The binder covers a patch of strands and adjoining loops on a CENP-V/GFA domain-containing protein from Pseudomonadota, where aromatic and aliphatic side chains lie among serines and charged groups.

Target sequence: MNTGSCLCGEIQFKVSATPQKVSHCHCFMCQKQHGAAFATYARFKRVDITYLSGIESLRTYRSSAEVERKFCMLCGSNIEWAMPAIMSDCVAIALASLDDQSFVGEIKVLHRQSSAQWLDASCVIEDD

Starting minibinder, 63 residues: GRERMYRKLFNALKKVVPAKNARKLVKLAKGNMKRYRALMRAAKEKDKKSLKEILKMVLMEEN

In silico complex, binder last:
């Protein structure tokens, strides 16, 4: 059993299985919504996700006709990506919202052709 | 029949997305009329945004 939360802790949930798939999505919509080079999602069956608290703070953005993106209305954390009408039994959860990510092995890379122009830029490491 | 129905969907989709992706989307629609209608609408409206998002789930479902 694994747990997860939004940044502020208002939304708490658990997952009762390992994910079916893990992906990095590089599409422009994921870049814009996450403010990042890509979004990383873990797909679960809907029945394997149980909200423990704060579900009333989830807000829904409908990014296209079939897709709902859910986030915490207090802190903005992205939690769910789903297609409730055409794929009602699955939900993708933002991987970073999970407390234990050690299950991750193979990651499927989606829409790599749309990758951020700065994805491969050189990095300067500043340790604390 | 059903084969003609899916051929119509493929032909509509390939006008908007690459043929390989159109084939994957047709596979998603097989046996599911809600999916068929959503894909046909997106194809006819040239709604690339919807097709890209639906394709994301298809690619995640591949074995």
């Amino acid at each position: 059993m694994n747990t997860g939360s939004c940044l502020c802790g208002e939304i708490q949930f658990k997952v009762s299985a390992t994910p079916q798939k893990v992906s990095h999505c590089h599409c422009f919509m994921c870049q814009k919504q996450h403010g990042a080079a890509f979004a990383t999602y873990a797909r679960f069956k809907r029945v394997d996700i149980t909200y423990l608290s704060g579900i009333e703070s989830l807000r829904t953005y409908r990014s296209s006709a079939e897709v709902e993106r859910k986030f915490c209305m207090l802190c903005g954390s992205n939690i769910e990506w789903a297609m409730p009408a055409i794929m009602s039994d699955c939900v993708a959860i933002a991987l970073a919202s999970l407390d234990d990510q050690s299950f991750v092995g193979e990651i499927k890379v989606l829409h790599r052709q749309s990758s951020a122009q700065w994805l491969d830029a050189s990095c300067v490491i500043e340790d604390d | 029949g059903r084969e003609r129905m899916y051929r119509k969907l493929f032909n509509a989709l390939k006008k908007v997305v690459p043929a390989k992706n159109a084939r994957k989307l047709v596979k998603l629609a097989k046996g599911n009329m809600k999916r068929y209608r959503a894909l046909m609408r997106a194809a006819k409206e040239k709604d690339k945004k919807s097709l890209k998002e639906i394709l994301k789930m298809v690619l995640m479902e591949e074995n």

All structures and binding effects here are computed, not measured. Each candidate is built on the working design, the best so far, and compared with it. Replaced residues belong to the binder, and the partners they contact belong to the target.

## Candidate 1: p.Leu28Phe

Leu28, in helix 2, only grazes target Met87. With phenylalanine modeled there, the complex is predicted to be stabilized, and this becomes the working design. Phe28 rests against target Ile86, suggesting that the larger ring reaches this hydrophobic loop more easily.

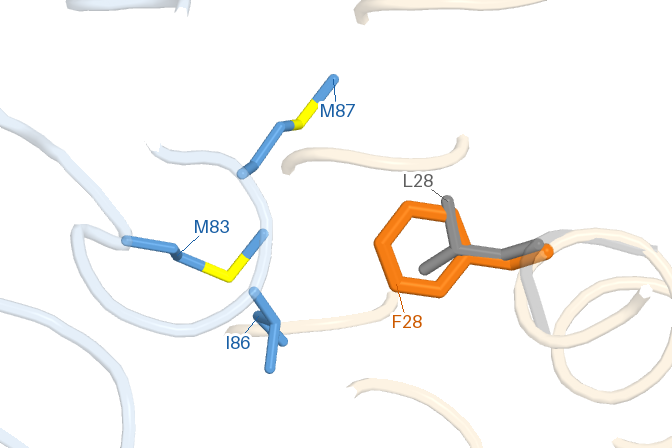
Replacement p.Leu28Phe, with the old side chain gray, the new one orange, and target Met83, Ile86 and Met87 blue. These views use one predicted model apiece and draw its polar contacts as dashes; the discussion ignores those that don't recur across predictions.

## Candidate 2: p.Lys52His and p.Met57Val

In helix 4, Lys52 brushes target His111, while Met57 lies against Trp81, Met83 and Met87. In predicted binding, the candidate has the advantage over the working design, and both replacements are kept. His52 packs against target Cys27 and His111, and Val57 retains methionine's partners. The ring's fit may explain the gain, but neither replacement is tested alone.

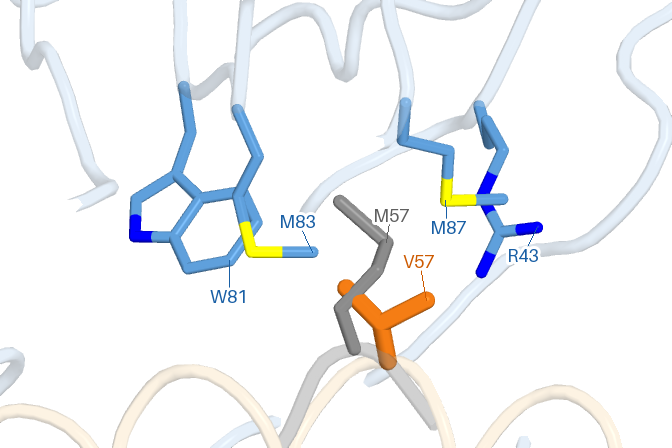
Replacement p.Met57Val with target Arg43, Trp81, Met83 and Met87.

## Candidate 3: p.Asn32Val

Asn32 sits in a binder loop without lasting target contact. The predicted effect on binding is a large reduction, and the working design stands. The candidate cannot be placed reliably, so contacts offer no explanation. Branched valine may suit the loop's backbone poorly.

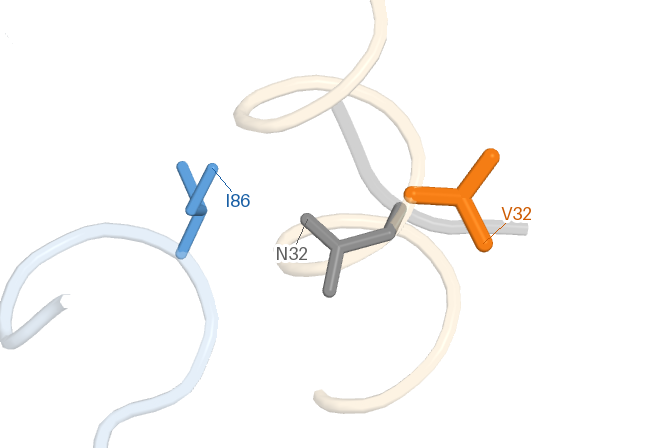
Replacement p.Asn32Val with target Ile86.

## Candidate 4: p.Ala38Tyr

Ala38, in helix 3, touches target Glu66. With tyrosine in its place, the modeled complex is strongly destabilized, so alanine stays. No dependable binding arrangement emerges. Perhaps the ring is too bulky for the existing fit.

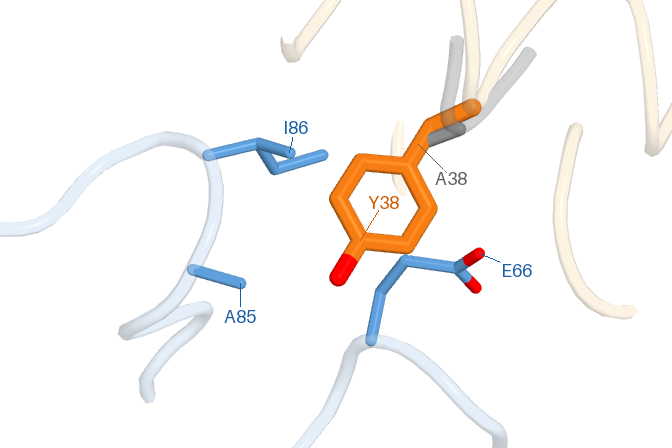
Replacement p.Ala38Tyr with target Glu66, Ala85 and Ile86.

## Candidate 5: p.Asp47Leu

Loop residue Asp47 makes glancing contact with target Ala65. The advantage in predicted binding goes to the working design, which is retained. Leu47 finds no steady partner, and binder Lys49 loses its packing against target Ser64. Aspartate may better support the approach to helix 4.

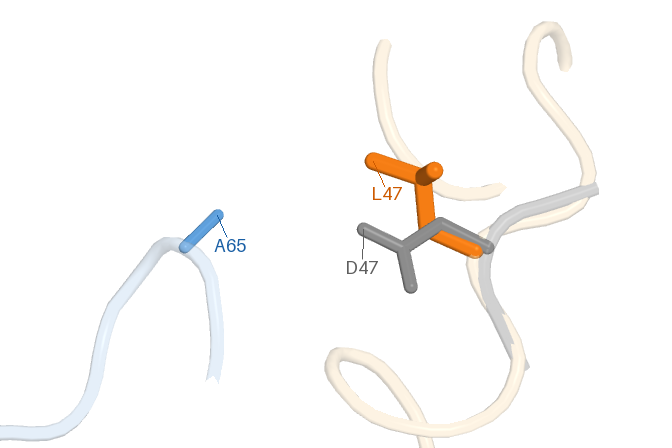
Replacement p.Asp47Leu with target Ala65.

## Candidate 6: p.Glu53Phe and p.Glu62Asp

Glu53, in helix 4, hydrogen-bonds to target Ser63 and Ser64, forms a salt bridge with Arg69, and lies against Met29 and Val67. Loop residue Glu62 makes a backbone hydrogen bond to target Lys108. The computed effect on binding is a large reduction, and neither replacement is kept. The binder's placement becomes uncertain. Losing the polar network of Glu53 is a plausible cause, though the two changes are not separated.

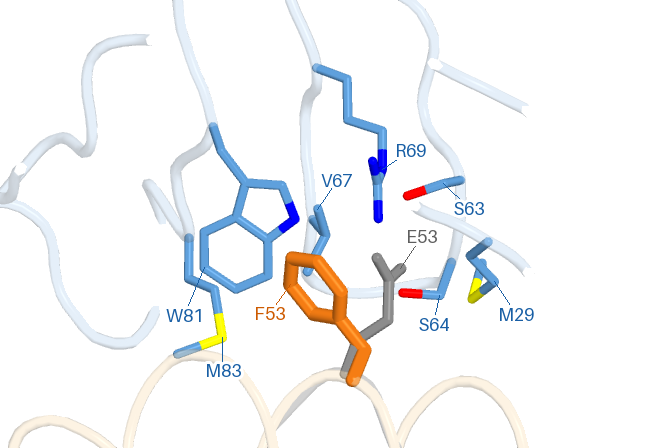
Replacement p.Glu53Phe, with the candidate laid onto the earlier pose beside target Ser63, Ser64 and Arg69.

## Candidate 7: p.Glu61Phe

Glu61, at the end of helix 4, forms a salt bridge with target Arg43. When phenylalanine is modeled, the complex is predicted to be much less stable, so glutamate remains. No trustworthy pose results, possibly because a neutral ring cannot replace the charge pairing.

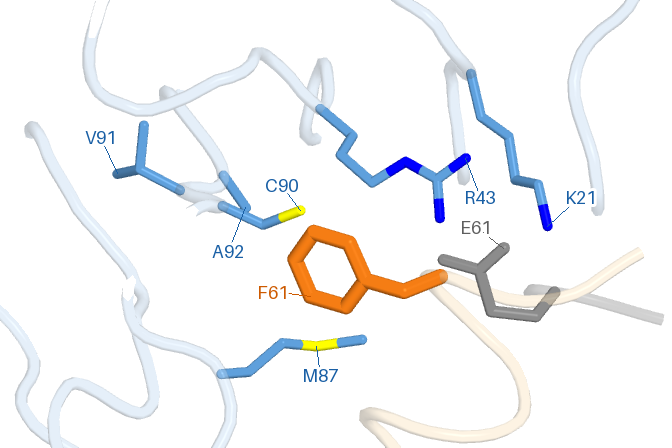
Replacement p.Glu61Phe with target Lys21, Arg43 and Met87.

## Candidate 8: p.His52Phe and p.Glu53Met

In helix 4, His52 contacts target Cys27 and His111, while Glu53 engages Ser63, Ser64 and Arg69. Predicted binding favors the working design by a wide margin, and the pair is dropped. The candidate has no reliable position on the target. Methionine cannot reproduce the carboxylate's bonds, although the histidine's loss may also matter.

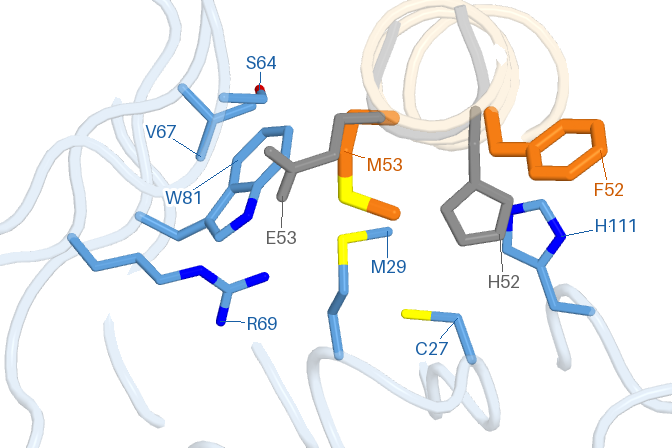
Replacements p.His52Phe and p.Glu53Met with target Cys27, Ser64, Arg69 and His111.

## Candidate 9: p.Ala38His and p.Glu53Phe

Ala38 meets target Glu66 from helix 3, and Glu53 bonds to Ser63, Ser64 and Arg69 from helix 4. The expected effect on binding is a reduction, leaving the working design unchanged. The binder adopts a different pose: His38 hydrogen-bonds to target Glu66 and touches Ala65, Ala85 and Ile86, while Phe53 meets Glu66, Val67 and Met83. The shift may accommodate both rings without making up for the lost polar network.

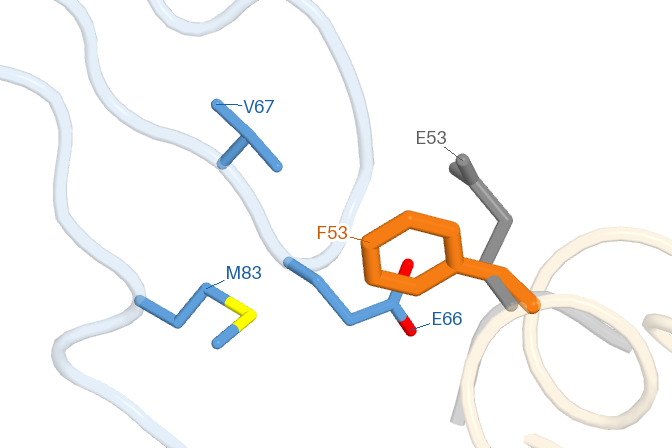
Replacement p.Glu53Phe, with the old binder laid onto the new pose beside target Glu66, Val67 and Met83.

## Candidate 10: p.Glu62Tyr

Glu62, in the terminal loop, hydrogen-bonds through its backbone to target Lys108. With tyrosine, the complex's modeled stability is essentially unaffected, and the replacement is not adopted. Tyr62 has no persistent partner, while binder Ile54 gains contact with target Met83. The lost bond may contribute little, or the changes may offset each other.

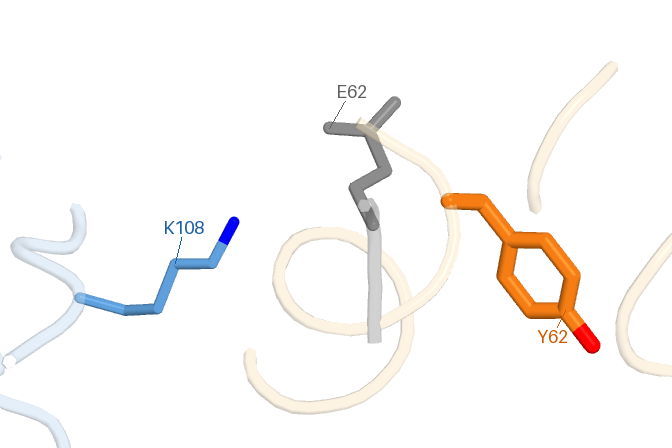
Replacement p.Glu62Tyr with target Lys108.

## Candidate 11: p.Arg35Met and p.Leu59Asp

Arg35, in helix 3, rests on target Ile86 and hydrogen-bonds to its backbone. Leu59, in helix 4, makes a backbone hydrogen bond to target Lys108. The working design holds a large advantage in predicted binding and stays. Met35 still touches Ile86, but Asp59 only skims target Lys108, Leu110 and His111. Both hydrogen bonds disappear, and either loss could contribute.

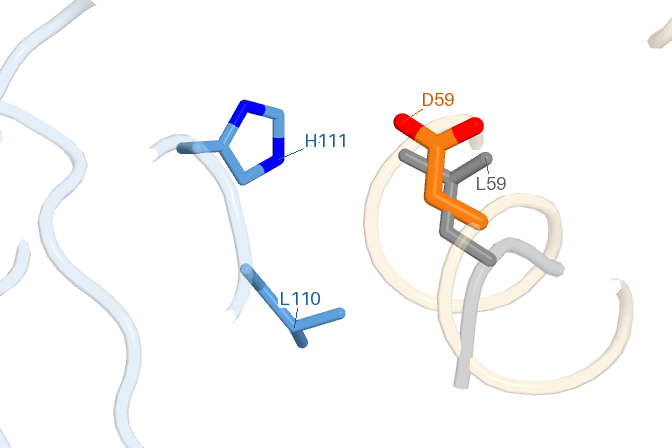
Replacement p.Leu59Asp with target Leu110 and His111.

## Candidate 12: p.Glu53Asn

Glu53 reaches from helix 4 to target Ser63, Ser64 and Arg69. The predicted effect of asparagine is a large reduction in binding, so it is discarded. Asn53 keeps a hydrogen bond to Ser64 but loses the salt bridge and the bonds to Ser63 and the Ser64 backbone. The site appears to need glutamate's reach and charge as well as its polarity.

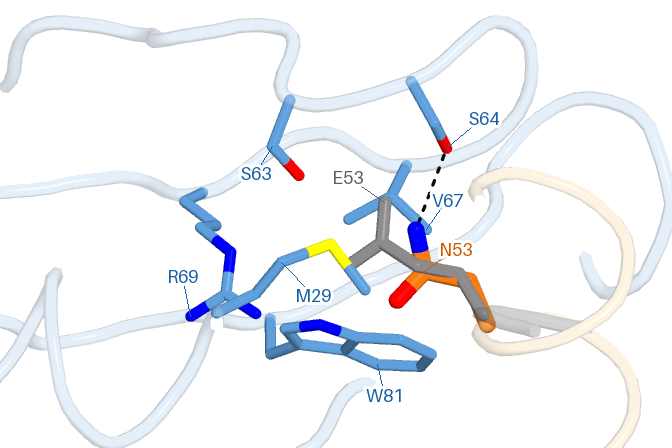
Replacement p.Glu53Asn with target Ser63, Ser64 and Arg69.

## Candidate 13: p.Met60Phe

Met60, in helix 4, lies against target Lys21, Ser23 and Leu110. With phenylalanine, the modeled complex is destabilized, and the working design stands. Phe60 adds contacts with target Val22, Arg43 and Lys108 and a backbone hydrogen bond to Lys21, while binder Lys56 loses touch with target Cys27. These broader contacts do not explain the decline.

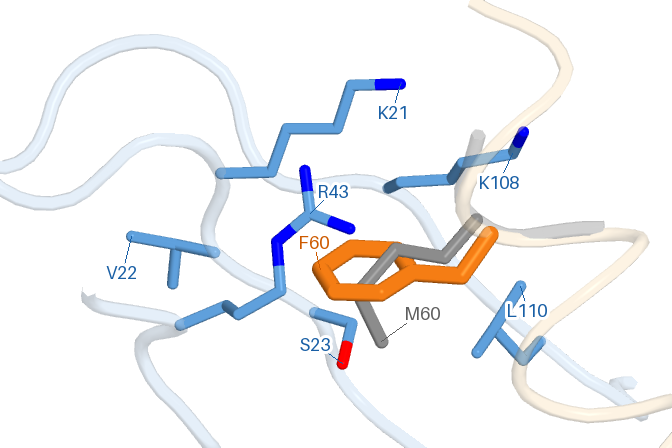
Replacement p.Met60Phe with target Lys21, Ser23, Arg43 and Leu110.

## Candidate 14: p.Lys56Thr

Lys56, in helix 4, touches target Cys25 and Cys27 and sits near Arg69. The computed effect on binding is an improvement, and threonine enters the working design. Thr56 nestles against target Trp81 and His111 and hydrogen-bonds to the latter. The gain probably reflects this bond and relief of the repulsion between lysine and Arg69.

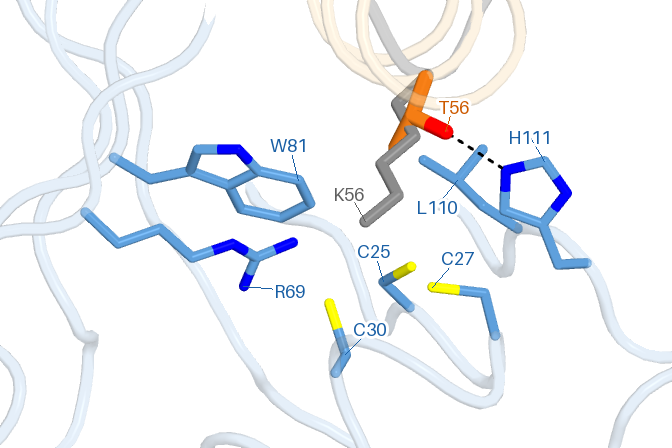
Replacement p.Lys56Thr with target Cys25, Cys27, Arg69, Trp81 and His111.

## Candidate 15: p.Glu53Asn

With Thr56 now nearby in helix 4, Glu53 still bonds to target Ser63, Ser64 and Arg69. The predicted effect on binding is a large reduction, and glutamate is retained. Of those bonds, Asn53 again keeps only a link to Ser64, suggesting that glutamate matters whether lysine or threonine occupies binder position 56.

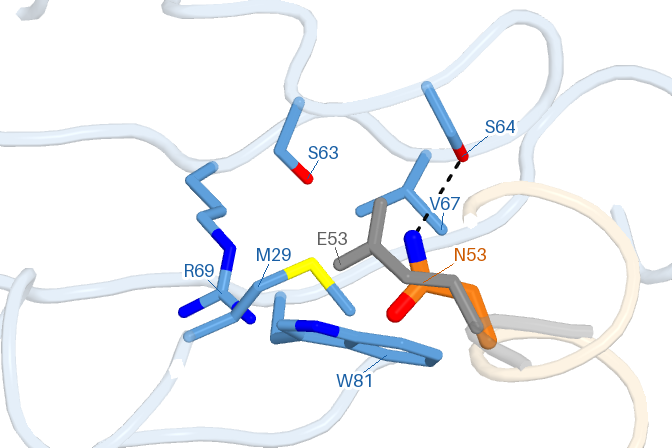
Replacement p.Glu53Asn with target Met29, Ser63, Ser64, Arg69 and Trp81.

## Candidate 16: p.Thr56Ser, p.Val57Met and p.Met60Phe

Along helix 4, Thr56 contacts target Trp81 and His111, Val57 touches Met83, and Met60 meets Tyr41, Arg43, Trp81 and Leu110. When the three replacements are modeled together, the complex is predicted to be stabilized, and all are kept.

Ser56 preserves the His111 hydrogen bond, and the restored Met57 covers target Trp81, Ala82 and Met83. Phe60 adds target Lys21, Val22, Ser23 and Ala42 to methionine's partners, and binder Glu61 gains a salt bridge to Lys21. Since phenylalanine alone fares worse in candidate 13, its value may depend on its neighbors, but no single replacement can be credited.

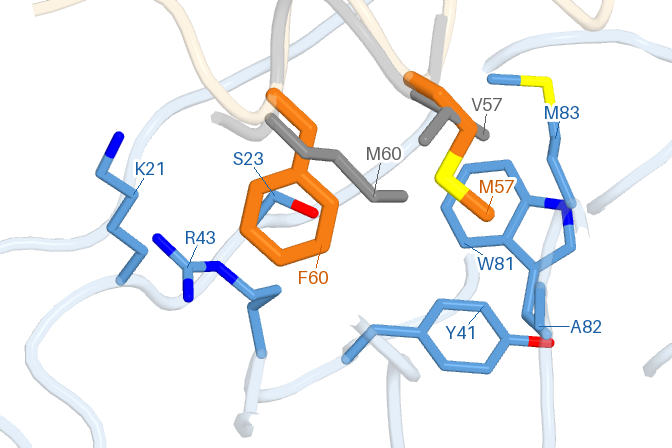
Replacements p.Met60Phe and p.Val57Met with target Lys21, Tyr41, Arg43, Trp81 and Met83.

## What the predictions favor

Candidate 16 ranks best overall, with predicted binding far better than that of the starting design.

Final sequence: GRERMYRKLFNALKKVVPAKNARKLVKFAKGNMKRYRALMRAAKEKDKKSLHEILSMVLFEEN

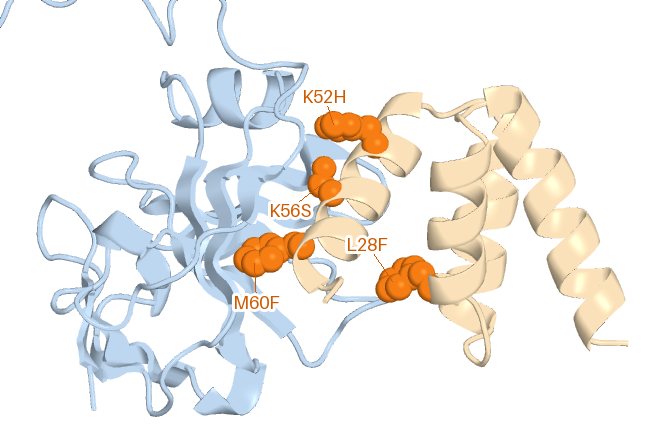
The whole final complex, with the target pale blue, the binder pale orange, and side chains that differ from the start as orange spheres.

Binder helix 4 carries most of the interface. The predictions favor glutamate at position 53, facing target Ser63, Ser64 and Arg69, and at 61, facing Arg43 and Lys21. At 56 they favor a small hydroxyl side chain that bonds to target His111. Binder His52, Met57 and Phe60 supply packing, though their support comes from combined replacements. From the other helices, Phe28 and Arg35 engage the target loop around Ile86.

The predictions argue against neutral replacements for either of those glutamates, positive charge near target Arg69, bulky rings at binder position 38, and hydrophobic replacements for binder Asn32 or Asp47, even though these loop residues hardly meet the target. They also disfavor combining methionine at binder position 35 with aspartate at 59.